User: An exposed leucine sits on a strand of my target, the carboxypeptidase regulatory-like domain-containing protein from Bythopirellula, and a nanobody is modelled against the surface around it.

The target is: MVAAILTASCGGCGSSDRSVVTGHVIRADGSPLALARVIAVSSDGDKTAYASTDTDGSYEITLGSEARGIPPGTYSVYLIEDRGVEEGKMKRTIAKKYTDPNTSGLSIDVVAGESKVFDITTDPP

The starting nanobody is: QVQLVESGGGLVQAGGSLRLSCAASGFIFSNNIMYWYRQAPGKEREWVAAIYPGGDGAEYADSVKGRFTISRDNAKNTVYLQMNSLKPEDTAVYYCYVVLPDDYWGQGTQVTVSA

Modelled complex:
């Protein structure tokens, strides 16, 4: 009689419920919003996911150091333009409302296992 | 936890070169802009350079354009600052920097340029 071999499953340790969120941030005139940060805060405030935009405005939001994607849930999104330029040379290029998750009007609903493209077109200042 | 560790500073004569490195951990390095700042004695910390996530674009303060080059190796989670044609005015502590929701600074590496 051959004994059944049970494979232990690793309950709750996988990342299979995470979803990859990517997109582009583009200004109203069609120019990319480069050198900016895209920040997503979960509705319960427990999770903050983030990315920087590349030269073409592209981004991929992640949470923490290890895994692609973010957990399912509703996220409020806000945008911060670059802080690394010389002092006094930075001018806002997008509307102020985008700098606060409570005023941005930007929201992502993340569903487990479904990659999402979240493109953002910003209003001028 | 986010950590930034600079190295490569030292004493060099004017006209010389140094290469700084910053090893990063605790976040997805390849998705984020990386920065160099510096602070000269008695002065406020000032921005030097920034490099885009993919490493194919960079920005520089006017005072270092043409002399400094920022680069990154996303496989090694490391950002570099190649400093050429150094001047006594470049003497400072150089800091690696990233802003996720919060600001994170390295401990800095001293660069001293003698006349």
């Amino acid at each position: 009689m051959v004994a059944a071999i049970l494979t232990a499953s690793c309950g709750g340790c996988g990342s299979s419920d995470r979803s990859v969120v990517t997109g582009h941030v583009i200004r109203a005139d069609g120019s990319p919003l480069a050198l900016a940060r895209v920040i997503a805060v979960s509705s319960d405030g427990d999770k903050t996911a983030y990315a920087s935009t590349d030269t073409d405005g592209s981004y991929e939001i992640t949470l923490g150091s290890e895994a692609r994607g973010i957990p399912p849930g509703t996220y409020s999104v806000y945008l911060i333009e670059d802080r690394g330029v010389e002092e006094g040379k930075m001018k806002r290029t997008i509307a102020k409302k985008y700098t606060d998750p409570n005023t941005s009007g930007l929201s992502i609903d993340v569903v487990a296992g479904e990659s999402k493209v979240f493109d953002i077109t910003t209003d001028p200042p | 936890q986010v950590q930034l560790v600079e190295s490569g500073g030292g004493l060099v004569q004017a006209g010389g070169s140094l290469r700084l490195s910053c090893a990063a951990s605790g976040f997805i390095f390849s998705n984020n802009i990386m920065y160099w700042y510096r602070q000269a004695p008695g002065k406020e910390r000032e921005w030097v350079a920034a490099i885009y996530p993919g490493g194919d674009g960079a920005e520089y303060a006017d005072s270092v354009k043409g002399r400094f080059t920022i680069s990154r190796d996303n496989a090694k989670n490391t950002v570099y600052l190649q400093m050429n044609s150094l001047k006594p005015e470049d003497t400072a502590v150089y800091y690696c920097y990233v802003v996720l929701p919060d600001d994170y600074w390295g401990q800095g590496t001293q660069v001293t340029v003698s006349a």

How do the two meet?

Advisor: That leucine is target L35, and binder I33 in CDR1 and Y52 in CDR2 both rest against it. CDR2 also covers target S52 through T55, while CDR3 lies against target R37, T48 and Y50. Numbering runs sequentially along each chain and follows no antibody scheme. All structures and outcomes here come from computation, not from measurement.

User: Binder Y35 in CDR1 leans on target D82 and hydrogen-bonds to it. How would Y35->S change the interaction with the target?

Advisor: It is predicted to weaken it, so the starting sequence remains the working design. Serine makes no lasting contact with the target. It keeps a hydroxyl, but without the ring it is probably too short to reach across the gap.

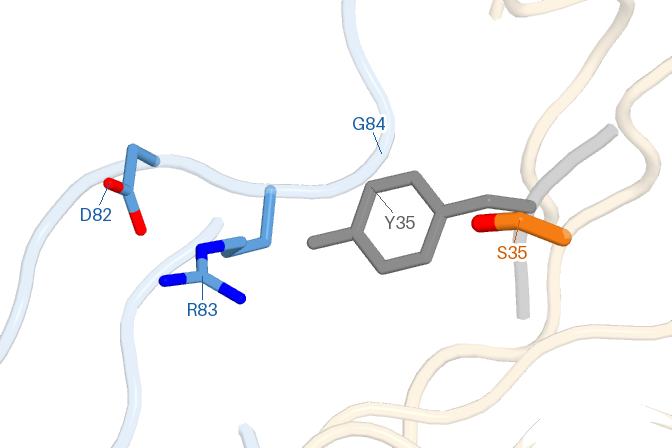
Y35->S is shown beside target D82, R83 and G84, with the old side chain gray, the new one orange and the target's residues blue. Only one of the repeated predictions is pictured each time, with dashes for its possible hydrogen bonds; only those that persist from model to model count as bonds in the text.

User: Binder V99 in CDR3 sits against target R37. Would V99->M help or hurt the interaction?

Advisor: Neither, really, in the prediction, so valine stays. Methionine keeps the R37 contact, adds a backbone hydrogen bond to it and reaches target I80. The cost of ordering a longer, more flexible side chain may offset those gains.

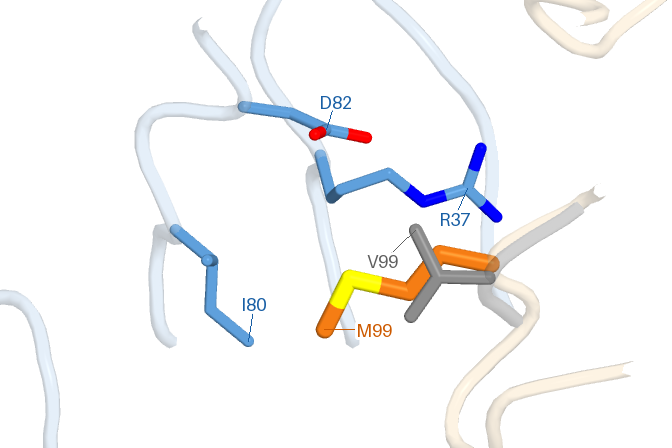
V99->M is shown with target R37, I80 and D82.

User: Binder F27 in CDR1 only grazes target Y50, G64 and S65. Does F27->L cost us anything in binding?

Advisor: Yes, predicted binding drops, and the mutant is set aside. Leucine brushes only target S65. Such light contacts hardly explain the loss, so the aromatic ring may also support the shape of CDR1.

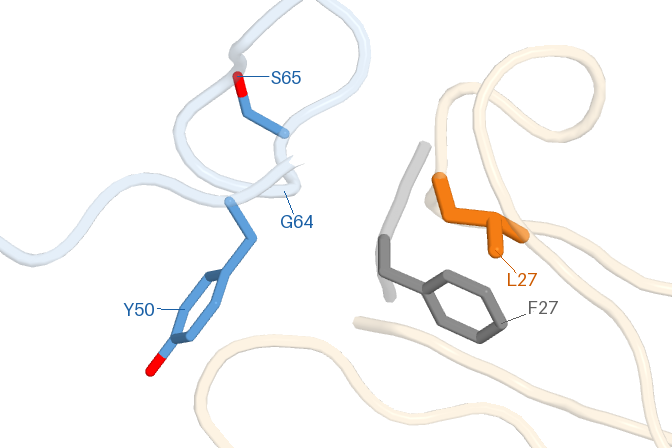
F27->L is shown with target Y50, G64 and S65.

User: Binder D103 in CDR3 has no stable contact with the target. How would D103->E change the interaction?

Advisor: It is expected to strengthen it, and E103 enters the working design. Glutamate finds no consistent partner in this mutant either, so the contacts don't explain the gain. Its extra methylene might bring the negative charge closer to target R83.

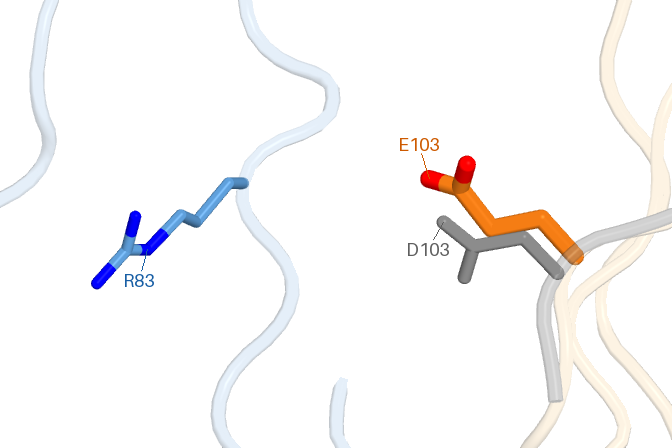
D103->E is shown with target R83.

User: With E103 in place, binder F27 still skims target Y50, G64 and S65. Would F27->L help or hurt on this background?

Advisor: Hurt, and by a large predicted margin, so F27 stays. Leucine lightly meets target S65 and E66. Binder W47 gains a hydrogen bond to the backbone of target G84, but binder N31 loses its backbone pairing with target S52. That change further along CDR1 fits the idea that the ring helps position the loop.

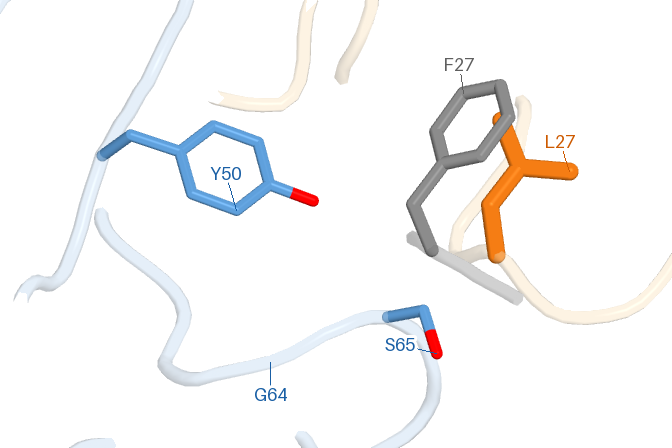
F27->L on the E103 background is shown with target Y50, G64 and S65.

User: Binder Y52 lies across target A34, L35, D54 and T55. Does Y52->L cost us any binding?

Advisor: No cost; predicted binding holds, though with no gain the working design keeps tyrosine. Leucine retains all those partners except A34. Binder I28 eases off target S65 and E66, and binder N31 loses its backbone bond with target S52. An aromatic ring seems dispensable at this position.

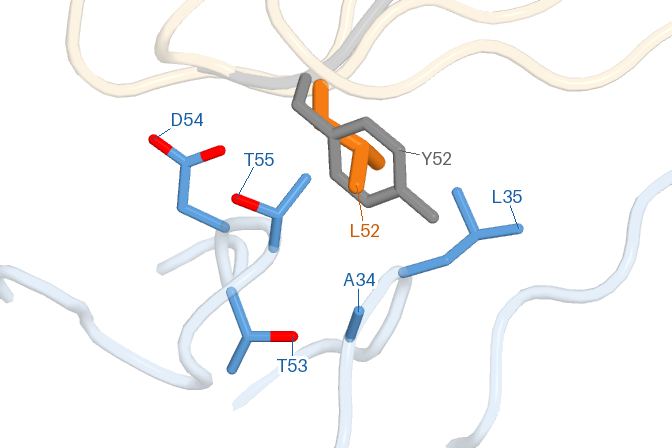
Y52->L is shown with target A34, L35, D54 and T55.

User: Take those two binder positions together, F27 near target Y50, G64 and S65, and Y52 on the patch around target L35. How would F27->H with Y52->K change the interaction?

Advisor: The pair is predicted to weaken it severely and is dropped. This mutant cannot be placed reliably on the target, so there are no new contacts to interpret. A more polar ring might unsettle CDR1, or a charge might sit poorly against target L35, but the two effects can't be separated.

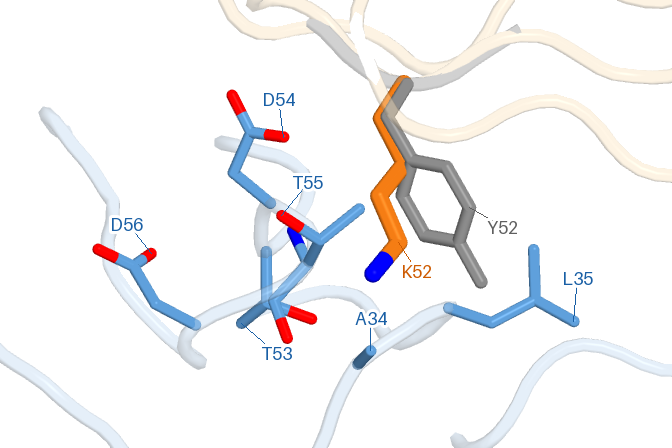
Y52->K is shown with target L35, D54, T55 and their neighbours, with the mutant laid onto the earlier design's pose.

User: Would Y52->T help or hurt, given that the binder's tyrosine covers target A34, L35, D54 and T55?

Advisor: Help, according to the prediction, and T52 joins E103 in the working design. Threonine sits against target L35 and D54. Binder E59 now reaches L35 too, binder W47 meets target R83, and binder Y35 bonds to the backbone of target D82. Meanwhile, binder N31 gives up its hydrogen bonds to target S52 and E60. A compact, branched side chain may let the neighbouring binder surface settle closer.

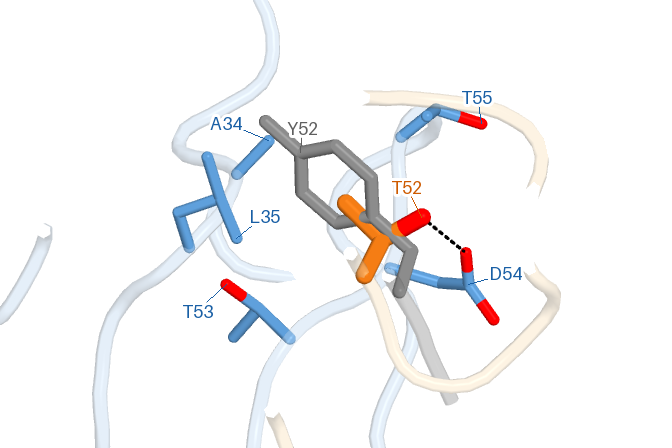
Y52->T is shown with target A34, L35, D54 and T55.

User: Binder D56 in CDR2 just brushes target T55. Does D56->G cost us anything?

Advisor: No, modelled binding is about the same, and D56 stays. Glycine brushes T55 as well, which suggests the aspartate contributes little here. Binder E46 also comes near the like-charged target E86, without an evident net penalty.

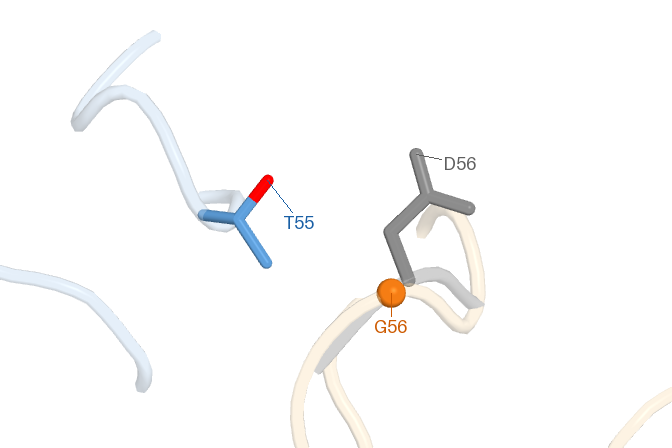
D56->G is shown with target T55.

User: Binder G26 in CDR1 makes a backbone hydrogen bond to target S65. How would G26->A change the interaction?

Advisor: It likely wouldn't change it, going by the prediction, so glycine remains. Alanine loses that bond and grazes target E66, while binder P101 picks up contact with target T48. The bond appears to be either minor or easily compensated.

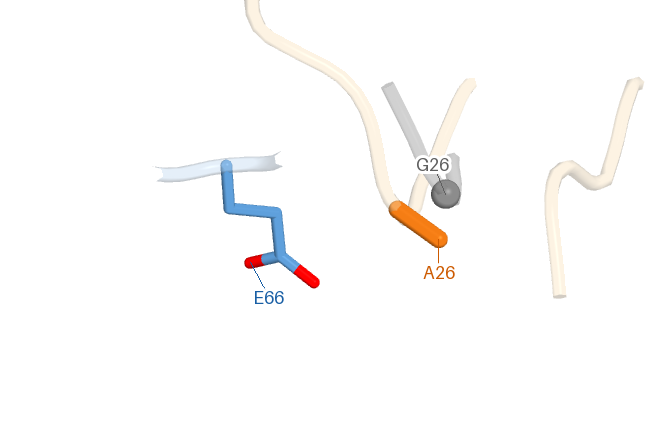
G26->A is shown with target E66.

User: Binder G26 has that bond to target S65, and binder G57 in CDR2 scarcely reaches target T55. Would G26->S with G57->L help or hurt?

Advisor: Neither, as computed, and the pair isn't carried forward. Serine trades the bond for a faint contact with target E66, leucine rests on target L35 and T55, and binder P101 again meets target T48. A gain and a loss could be cancelling, or both substitutions could be neutral.

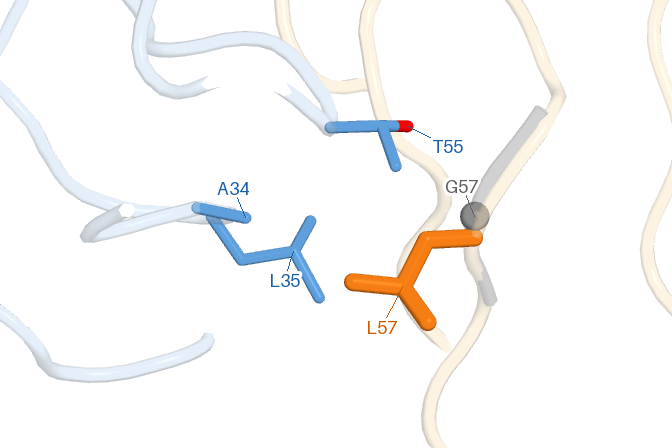
G57->L is shown with target A34, L35 and T55.

User: Binder I28 in CDR1 now only skims target T62, S65 and E66. Does I28->P cost us any binding?

Advisor: No cost is predicted, but no gain either, so I28 stays. Proline nestles against target G64 and S65, and binder P101 meets target T48. Binder D56 bonds to target T55 but approaches the like-charged target D54, and binder Y35 loses a hydrogen bond to target D82. These changes plausibly balance out.

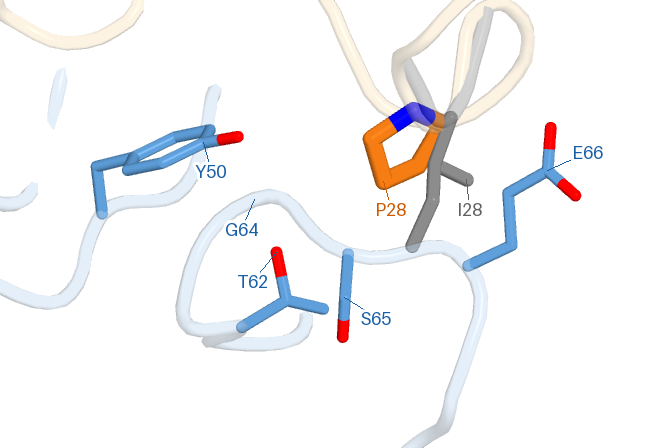
I28->P is shown with target T62, G64, S65 and E66.

User: Binder N31 lightly touches target S52, E60 and T62, while binder T52 sits on target L35 and D54. How would N31->R with T52->D change the interaction?

Advisor: It is predicted to weaken it greatly, so neither is kept. Arginine forms a salt bridge with target E60 but lies near the positive target R68. Aspartate keeps threonine's partners and hydrogen-bonds to target T55, yet puts its negative charge beside target D54. Binder W47 and E59 also lose contact with target R83, and binder Y35 loses a bond to target D82. Repulsion may outweigh the new bonds, though neither substitution can be blamed alone.

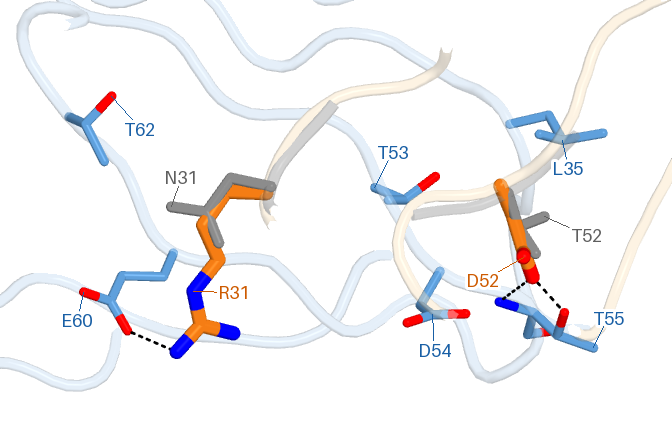
T52->D and N31->R are shown with target L35, D54, T55, E60 and T62.

User: Would G57->Y help or hurt, where the binder's glycine makes only glancing contact with target T55?

Advisor: Neither, really; predicted binding is level and the working design is unchanged. Tyrosine spreads over target A34, L35 and T55, while binder Y35 loses a hydrogen bond to target D82. There seems to be room for bulk here, but filling it doesn't guarantee a gain.

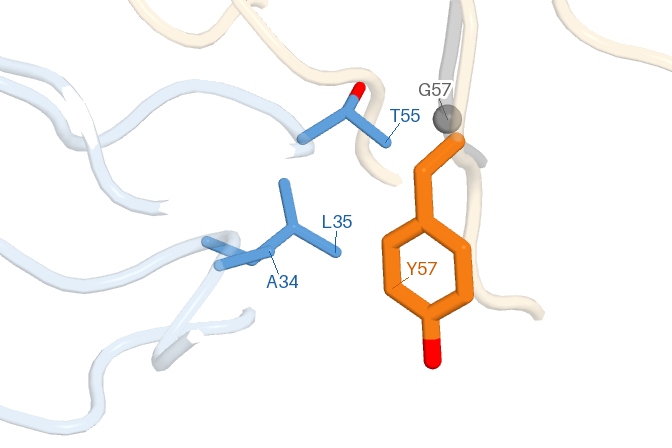
G57->Y is shown with target A34, L35 and T55.

User: Binder I33 presses on target L35 and S52, with a backbone bond to the latter, and binder V99 rests on target R37. Does I33->Y with V99->D cost us anything?

Advisor: Yes, a great deal of predicted binding is lost, and both original residues stay. No trustworthy arrangement of the complex emerges, so any reason is tentative. Tyrosine may be too large beside target L35, or aspartate may be costly to bury even near an arginine. Either substitution or both could be responsible.

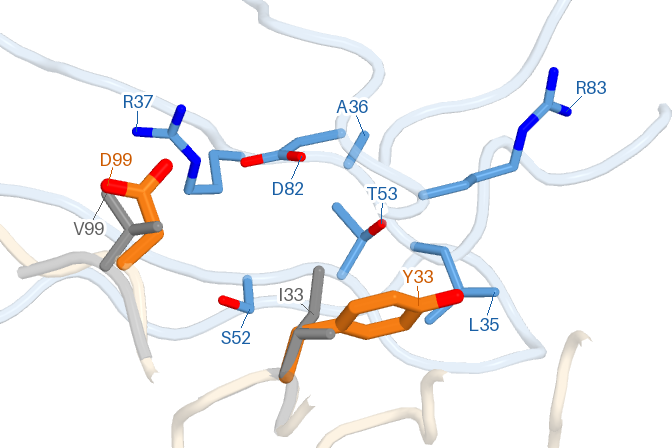
I33->Y and V99->D are shown with target L35, R37, S52 and nearby residues, with the mutant laid onto the earlier design's pose.

User: Binder P53 in CDR2 lies along target S52, T53 and D54. How would P53->S change the interaction?

Advisor: It would weaken it sharply, by the prediction, so proline stays. Serine only grazes target S52 and D54, and a backbone bond from binder N31 to target S52 doesn't make up for it. Proline's ring probably supplies both a snug surface and a rigid turn.

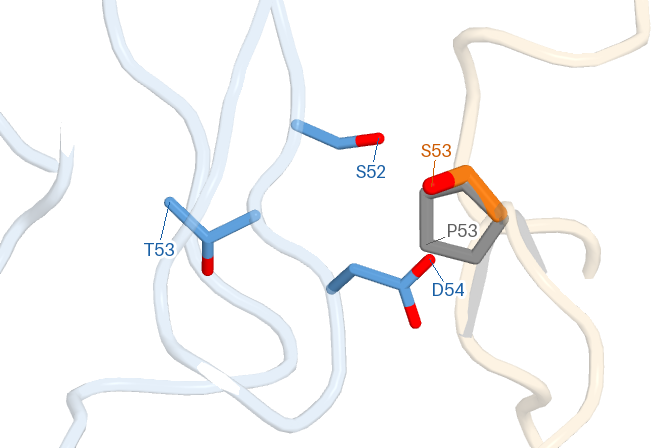
P53->S is shown with target S52, T53 and D54.

User: Binder N31 is loosely in touch with target S52, E60 and T62, as binder G57 is with target T55. Would N31->K with G57->L help or hurt?

Advisor: Help, in the prediction, and both enter the working design. Lysine only brushes target S52 and E60, while leucine lies against target L35 and T55. Binder D56 also settles on T55, and binder Y35 loses its hydrogen bonds to target D82. Nonpolar cover for L35 may contribute, as may a positive charge near E60. Neither substitution is tested alone, and G57->L brings no net gain alongside G26->S, so the credit belongs to the pair.

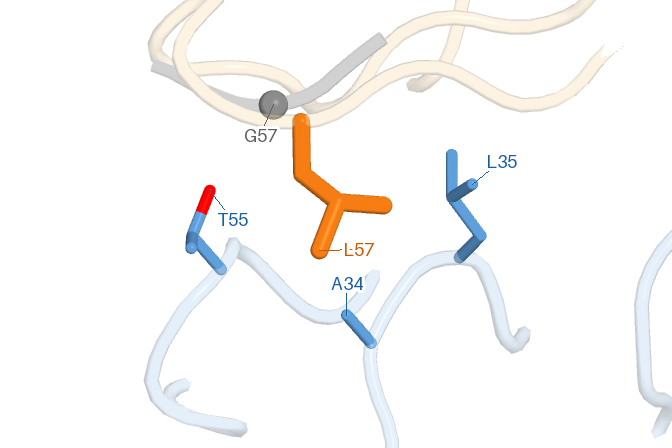
G57->L, from the mutant that also carries N31->K, is shown with target A34, L35 and T55.

User: Which design comes out best overall?

Advisor: The one carrying N31->K, Y52->T, G57->L and D103->E. It is predicted to bind far better than the start, and its interface is modelled with confidence.

Its sequence is: QVQLVESGGGLVQAGGSLRLSCAASGFIFSKNIMYWYRQAPGKEREWVAAITPGGDLAEYADSVKGRFTISRDNAKNTVYLQMNSLKPEDTAVYYCYVVLPDEYWGQGTQVTVSA

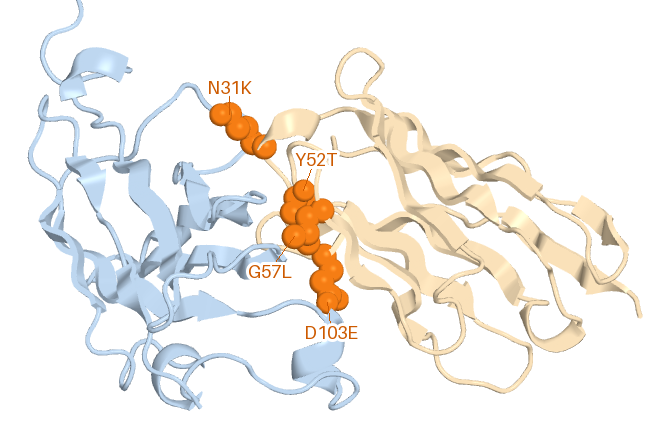
The whole final complex is shown with the target pale blue, the binder pale orange and the side chains that differ from the start as orange spheres.

User: What does this target want from a binder?

Advisor: The predictions favor close, mostly nonpolar cover around target L35, supplied by binder I33, T52 and L57, with E59 alongside. At binder position 52, compact threonine does better than tyrosine or leucine. Next to it, they favor a rigid proline at 53 along target S52 to D54, with backbone hydrogen bonds from binder I33 to target S52 and from binder G54 to target D54.

In CDR3, the nonpolar V99, L100 and P101 cover target R37, Y50 and T48. In the best design, target R83 is held by binder Y35, a hydrogen bond from binder Y97 and a salt bridge from binder E103, which may be why the longer acid is favored. Tyrosine at binder position 35 seems to matter more for its bulk than for its bonds to target D82, and phenylalanine is favored at binder position 27 despite its faint contacts.

The predictions argue against shrinking binder F27 or Y35 and against giving up the ring of P53. More tentatively, since the evidence comes from double mutants, they disfavor a charge at binder position 52 and a bulky ring at 33 combined with an acid at 99. Added contacts alone, as with methionine at 99 or tyrosine at 57, are not enough to improve predicted binding.